Mutations in a nanobody designed against a DjlA N-terminal domain-containing protein

The surface covered by the nanobody lay across several helices and adjoining loops of the target, a co-chaperone DjlA N-terminal domain-containing protein, and combined hydrophobic side chains with a polar, acidic stretch. All structures and binding outcomes described here came from computational prediction, and none was measured.

Target sequence: MAFALLDQIRSIFDGDPGVRKVADDPVLSAELLMLFRMILADGTVSESEMIAFRRICKDAFGIPETSIDAVIEYLNEFGYETNGSQAIALFRDLDVGRRKQLAQHMAEIAKADSQLAETEVRLLRRTLDLLDISPVDVVKPEE

Starting nanobody: DVQLQASGGGSVQAGGSLRLSCVASQNLDSFYSLGWYRQVPGSQRERVALIIKDYKLYAGSVEGRFTISRDNAKNSIYLQMNNLKPEDSAVYYCRARGREAYWGQGTQVTVSS

Here is the predicted structure of the unmutated complex.
């Protein structure tokens, strides 16, 4: 019932492969929601943070460039229904590589505009603690 | 509750300009996103422009011609529409999204060739 109604209500996204990819994958949905909420955390959003978000969608998750606007709109419409604690809980059960990947994406967004918002740093630090990830894997550049 | 009052629609010849305005009954910073959508009869509402905080996103068909903006002091959202085309004819709705979504009543834009 709920899933069938969801498909019917969201039929405007039915032909969009990126939205379907996100909507059908709870871990991917949770990650993109956490990144999206991080960008929104302090009431200011730089264009460079959104550019980094779009690049992560494309490069890390294979979301087609032509779908990314629809994915952003989807997260803006339905992202407030997911509890942040529930999102983090999904990642605690994943292998360390996947958990590090989330933290690295968060750090990438936080560094995108060269001005680190205190709220973004606090959220990143809390995420590292909850996911048992060393700051060395995130803060220190490998290049 | 939150009220949105849209205005500025009208009739204009192709190539013309219009500026849509939308006044909110509360501070715009209480919302996560602000936008303009449009609808032709028999179709779903489609995004024209969206502000997520200060990041702006446009439909491809209007990019370079339309500009969304906000004035927090006036609790107002604007859509500057330049180089209008007949396919831009629609009812335009402003929207404010926080925990709930709020819609303006719409303003008709008609572009004649």
């Amino acid at each position: 019932m709920a899933f069938a109604l969801l498909d019917q209500i969201r039929s405007i996204f039915d032909g969009d492969p990126g939205v379907r990819k996100v909507a059908d994958d709870p871990v991917l949905s949770a990650e993109l929601l956490m990144l999206f909420r991080m960008i929104l955390a302090d009431g200011t959003v730089s264009e460079s943070e959104m550019i980094a978000f779009r690049r992560i969608c494309k490069d890390a998750f294979g979301i087609p460039e032509t779908s990314i606007d629809a994915v952003i709109e989807y997260l803006n419409e339905f992202g407030y229904e997911t509890n942040g604690s529930q999102a983090i809980a999904l990642f605690r059960d994943l292998d360390v590589g996947r958990r590090k990947q989330l933290a690295q994406h968060m750090a990438e967004i936080a560094k995108a505009d060269s001005q680190l918002a205190e709220t973004e740093v606090r959220l990143l630090r809390r995420t590292l603690d909850l996911l048992d990830i060393s700051p060395v894997d995130v803060v220190k550049p490998e290049e | 509750d939150v009220q949105l009052q849209a205005s500025g629609g009208g009739s204009v010849q192709a190539g013309g300009s219009l500026r849509l305005s939308c006044v909110a009954s509360q501070n715009l910073d209480s919302f996560y996103s602000l936008g303009w959508y449009r609808q032709v009869p028999g179709s779903q509402r489609e995004r024209v422009a969206l502000i997520i905080k200060d990041y702006k996103l446009y439909a491809g068909s209007v990019e370079g011609r339309f500009t969304i903006s906000r004035d927090n002091a006036k609790n107002s959202i604007y859509l500057q529409m330049n180089n209008l085309k007949p396919e831009d004819s629609a009812v335009y709705y402003c929207r404010a999204r926080g925990r709930e979504a709020y819609w303006g009543q719409g303003t008709q834009v008609t572009v004649s060739s």

Numbering is sequential along each chain and follows no antibody scheme. Mutations always refer to the nanobody, and each step was compared with the reference, the best design up to that point.

At the start, CDR1 met target Tyr80 through Tyr32 and target Asn76 through Ser33. CDR2 covered the hydrophobic region around target Phe36, Leu40, Val45 and Met50. Framework Arg47 paired with target Glu73, while Arg95 and Arg97 of CDR3 engaged target Glu77.

Step 1 combined isoleucine 52 to tyrosine, aspartate 54 to methionine, arginine 95 to glycine and arginine 97 to asparagine, and gave a much poorer predicted binder. No reliable pose emerged. Removing both arginines plausibly left target Glu77 without a partner, and tyrosine may have been too bulky where Ile52 had rested on target Phe36 and Leu40.

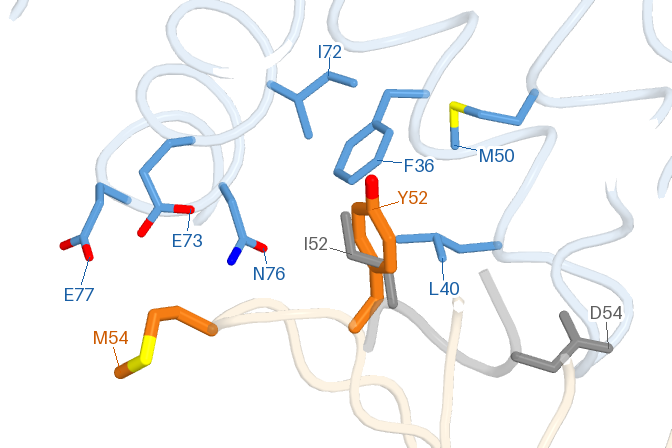
Isoleucine 52 to tyrosine and aspartate 54 to methionine near target Phe36, Leu40 and Met50, with old side chains gray, new ones orange and target residues blue. Only one of the repeated predictions is pictured each time, with dashes for its possible hydrogen bonds; a bond that most other predictions lack is treated as absent in the text.

Step 2, serine 33 to proline, aspartate 54 to serine and arginine 95 to asparagine, was computed to be strongly unfavorable. The original residues had bonded to target Asn76, the Val45 backbone and Glu77, respectively. Asparagine could not replace the salt bridge of Arg95, but with the pose uncertain, no single cause could be assigned.

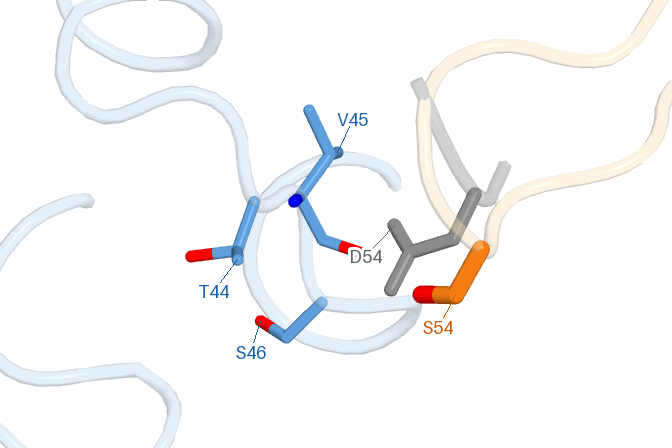
Aspartate 54 to serine, overlaid on the reference pose, beside target Thr44, Val45 and Ser46.

In step 3, serine 33 to tryptophan, tyrosine 55 to lysine and tyrosine 58 to threonine produced a far poorer predicted binder. Its placement was unresolved. Tryptophan may have crowded target Asn76, and lysine offered a charge where a ring had lain against target Met50. Tyr58 had made no lasting contact.

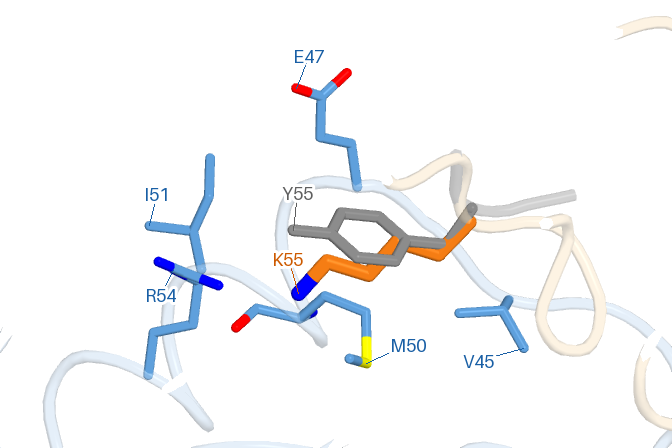
Tyrosine 55 to lysine, overlaid on the reference pose, near target Val45, Met50 and Arg54.

Step 4 paired isoleucine 52 to glutamate with tyrosine 55 to phenylalanine and was computed to be highly unfavorable. The model found no dependable arrangement. Phenylalanine kept the ring that had met target Met50, so the likelier difficulty was a carboxylate, which is costly to bury, facing target Phe36 and Leu40.

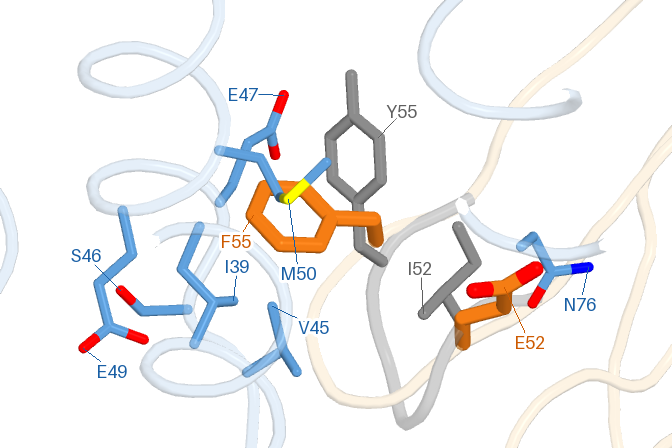
Tyrosine 55 to phenylalanine and isoleucine 52 to glutamate, overlaid on the reference pose, near target Ile39, Val45 and Met50.

Isoleucine 52 to leucine, lysine 53 to arginine and aspartate 54 to asparagine made step 5 a poorer predicted binder. Leu52 retained target Phe36 but exchanged Leu40 for Asn76. Arg53 stayed on target Gly43 and Val45 and traded packing on Leu40 for a hydrogen bond to its backbone. Asn54 preserved the bond to the target Val45 backbone and also reached Thr44. Thinner hydrophobic cover of target Leu40 may have outweighed these additions.

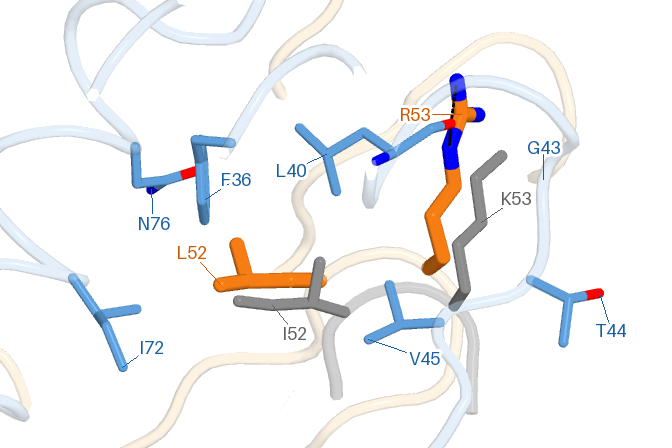
Isoleucine 52 to leucine and lysine 53 to arginine beside target Phe36, Leu40, Gly43 and Val45.

Step 6, tyrosine 32 to arginine with isoleucine 52 to alanine, yielded a much poorer predicted binder. It could not be positioned with confidence. The ring against target Tyr80 was gone, and alanine was probably too short to cover target Phe36 and Leu40.

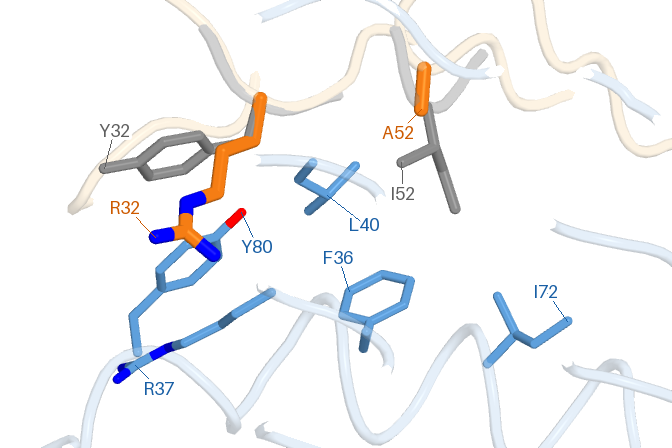
Tyrosine 32 to arginine and isoleucine 52 to alanine, overlaid on the reference pose, near target Phe36, Leu40 and Tyr80.

For step 7, serine 33 to asparagine and leucine 57 to asparagine were together computed to be very unfavorable. Ser33 had bonded to target Asn76, and Leu57 had leaned on target Asp69. Asparagine could in principle bond to either, so the old contacts did not readily explain why no clear pose was found.

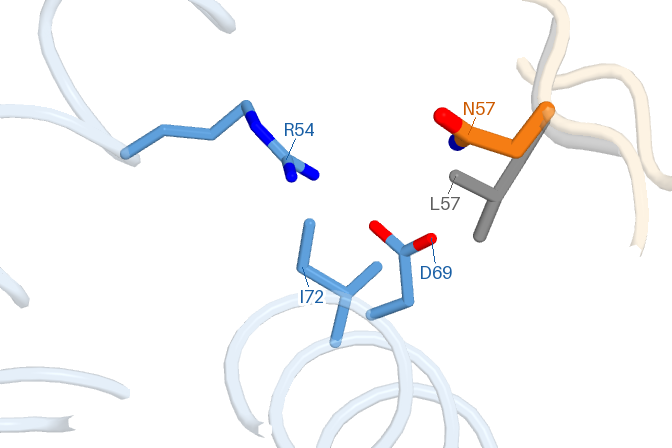
Leucine 57 to asparagine, overlaid on the reference pose, near target Arg54, Asp69 and Ile72.

Step 8 introduced tyrosine 32 to phenylalanine, serine 33 to tyrosine, isoleucine 52 to leucine and lysine 53 to arginine, and the result was a far poorer predicted binder. Step 5 had held a pose with the same two CDR2 mutations, whereas this variant did not. Suspicion therefore fell on CDR1, particularly the large ring replacing serine beside target Asn76.

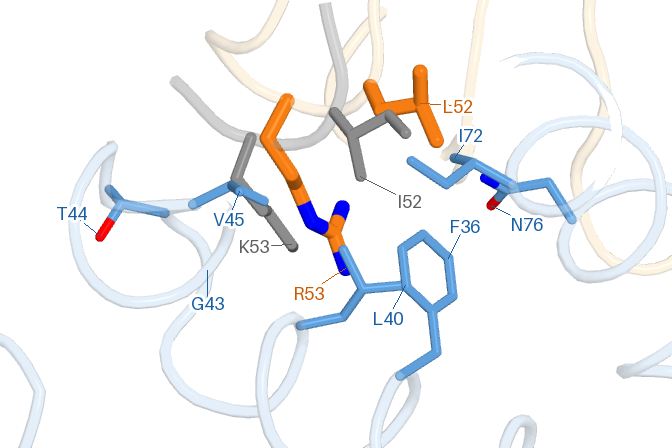
Isoleucine 52 to leucine and lysine 53 to arginine near target Phe36, Leu40, Val45 and Asn76.

Tyrosine 32 to asparagine, serine 33 to alanine, tyrosine 55 to phenylalanine and arginine 95 to valine, in step 9, were computed to be strongly unfavorable. The binding mode was undefined. The set removed the ring on target Tyr80, the hydroxyl bonded to target Asn76 and a charge paired with target Glu77, and these losses could not be separated. The starting design was still the reference.

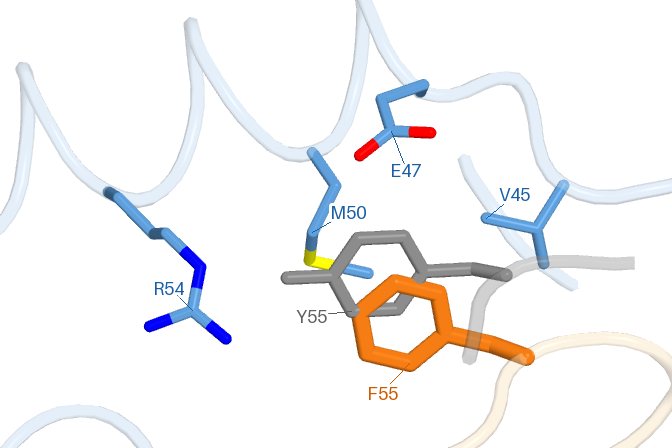
Tyrosine 55 to phenylalanine near target Val45, Glu47, Met50 and Arg54.

Step 10, tyrosine 32 to histidine and arginine 97 to isoleucine, gave a better predicted binder. The smaller ring of His32 still lay against target Tyr80. Ile97 packed against target Glu77 in place of a hydrogen bond to its backbone, and framework Tyr37 gained a hydrogen bond to target Glu73, perhaps through a small shift in seating. Both mutations were carried into the new reference.

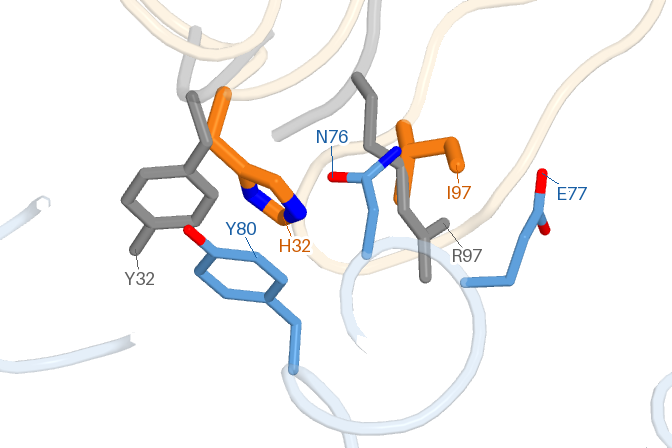
Arginine 97 to isoleucine and tyrosine 32 to histidine beside target Asn76, Glu77 and Tyr80.

In step 11, histidine 32 to phenylalanine, lysine 53 to arginine, tyrosine 55 to leucine and leucine 57 to threonine made a much poorer predicted binder. No trustworthy complex was obtained. Tyr55 had spanned target Val45 and Met50, and Leu57 had met target Asp69, so shortening both may have loosened CDR2.

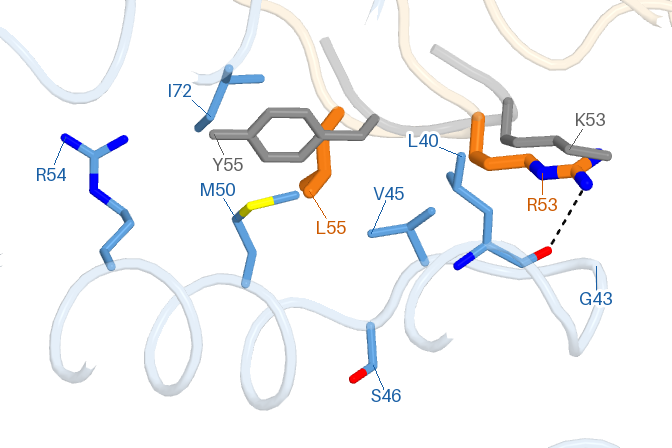
Lysine 53 to arginine and tyrosine 55 to leucine near target Leu40, Val45 and Met50.

Step 12 brought serine 33 to aspartate, leucine 57 to asparagine and tyrosine 58 to aspartate, and was computed to be highly unfavorable. Its orientation remained uncertain. Ser33 had bonded to target Asn76, next to Glu77, while Leu57 had rested on target Asp69 and Tyr58 had only grazed it. The new carboxylates were plausibly repelled by this acidic surface.

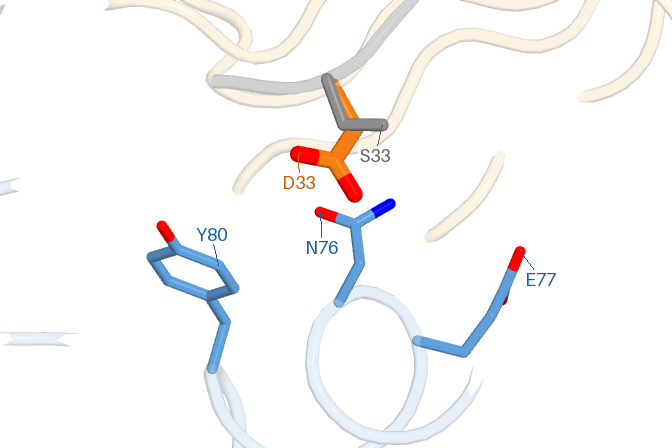
Serine 33 to aspartate, overlaid on the reference pose, near target Asn76, Glu77 and Tyr80.

Histidine 32 to glutamine, lysine 53 to arginine, leucine 57 to isoleucine and isoleucine 97 to arginine were computed to be favorable in step 13. Gln32 kept target Tyr80, reached Leu40 and hydrogen-bonded to Asn76 and Tyr80, as suits a flexible amide. Arg53 lay on target Gly43 and Val45 instead of Leu40 and Gly43, and Ile57 added target Ile72 to its contact with Asp69. The restored Arg97 formed a salt bridge with target Glu77 and bonded to its backbone, although Tyr37 lost a hydrogen bond to that glutamate. All four mutations entered the reference. Arg53 had also appeared in poorer variants, so it earned no individual credit.

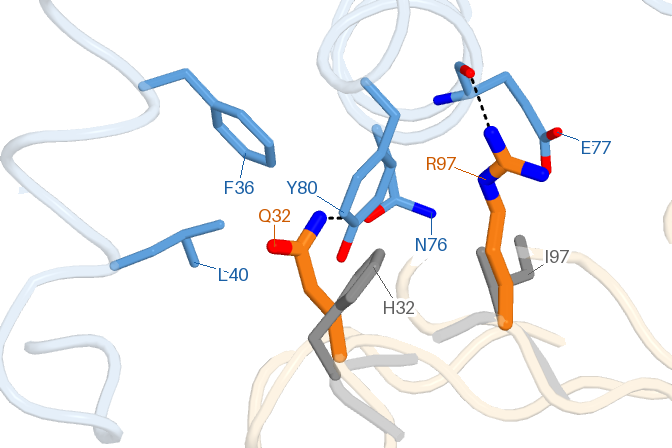
Isoleucine 97 to arginine and histidine 32 to glutamine near target Leu40, Asn76, Glu77 and Tyr80.

With serine 33 to proline, leucine 50 to asparagine and alanine 101 to glutamate, step 14 was a better predicted binder. Pro33 packed on target Asn76 where serine had hydrogen-bonded. Asn50 bonded to target Glu73, arguably a more suitable partner for a carboxylate than leucine, while Tyr37 gave up its bond there. Glu101, unlike the alanine, just brushed target Leu6. Gln32 lost its earlier bond to target Asn76 and its packing on Tyr80, but now bonded to both through backbone contacts, and Arg53 gained a bond to the target Leu40 backbone. This variant became the reference. The same proline had been part of step 2, suggesting that the accompanying mutations or the different background mattered there.

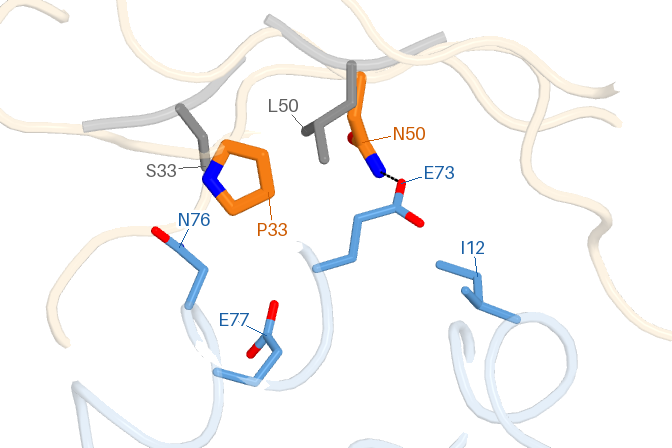
Serine 33 to proline and leucine 50 to asparagine near target Glu73, Asn76 and Glu77.

Step 15, arginine 53 to tyrosine, aspartate 54 to arginine, isoleucine 57 to phenylalanine and arginine 97 to lysine, was computed to be strongly unfavorable. No convincing pose remained. Positions 53 and 54 had held the backbone of target Leu40 and Val45, a fit that a ring and a reversed charge may have disturbed. Phenylalanine added bulk against target Asp69 and Glu73, and lysine may not have matched the hold of Arg97 on target Glu77 and Tyr80.

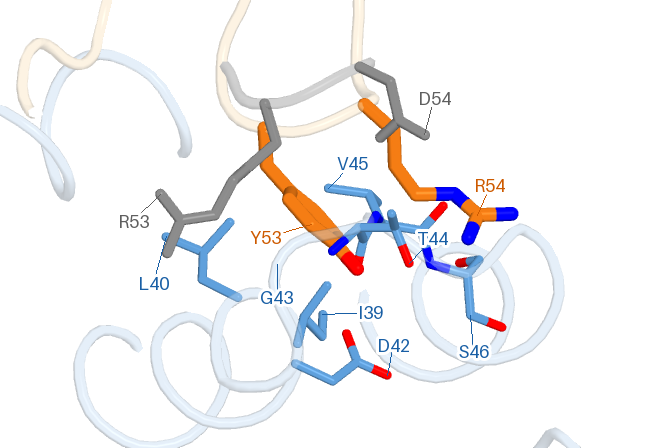
Arginine 53 to tyrosine and aspartate 54 to arginine, overlaid on the reference pose, near target Leu40, Gly43, Thr44 and Val45.

The design from step 14 was the best overall, a far better predicted binder than the start, with a confidently modelled interface. Its changed residues were Gln32, Pro33, Asn50, Arg53, Ile57 and Glu101.

Final nanobody: DVQLQASGGGSVQAGGSLRLSCVASQNLDSFQPLGWYRQVPGSQRERVANIIRDYKIYAGSVEGRFTISRDNAKNSIYLQMNNLKPEDSAVYYCRARGREEYWGQGTQVTVSS

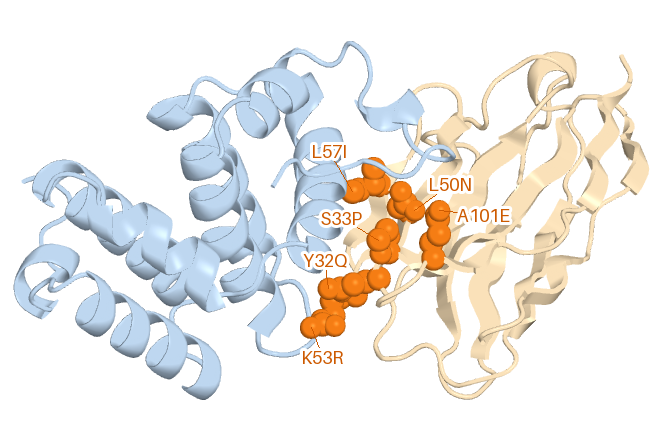
The final complex, with the target pale blue, the nanobody pale orange and side chains that differ from the start as orange spheres.

On the hydrophobic side of the site, the predictions favored a branched nonpolar Ile52 against target Phe36 and Leu40, and Tyr55 over target Val45, Met50 and Ile72, where it also hydrogen-bonded to target Arg54 and Asp69. Between them, Arg53 and Asp54 held the target backbone at Leu40 and Val45. On the acidic side, they favored positive charges and hydrogen-bond donors: Arg47 and Asn50 at target Glu73, and Arg95 and Arg97 at target Glu77, although position 97 also tolerated isoleucine. Gln32 and a compact residue at 33 suited target Asn76 and Tyr80, and an aliphatic residue at 57 suited target Asp69. Framework Tyr37, Arg45 and Trp103 extended the interface onto the target's N-terminal segment.

The predictions argued against replacing Ile52, Asp54, Tyr55 or Arg95, placing large rings at position 33, or adding carboxylates at 33, 52 or 58. Because every step changed several residues, these preferences remain inferences from combinations.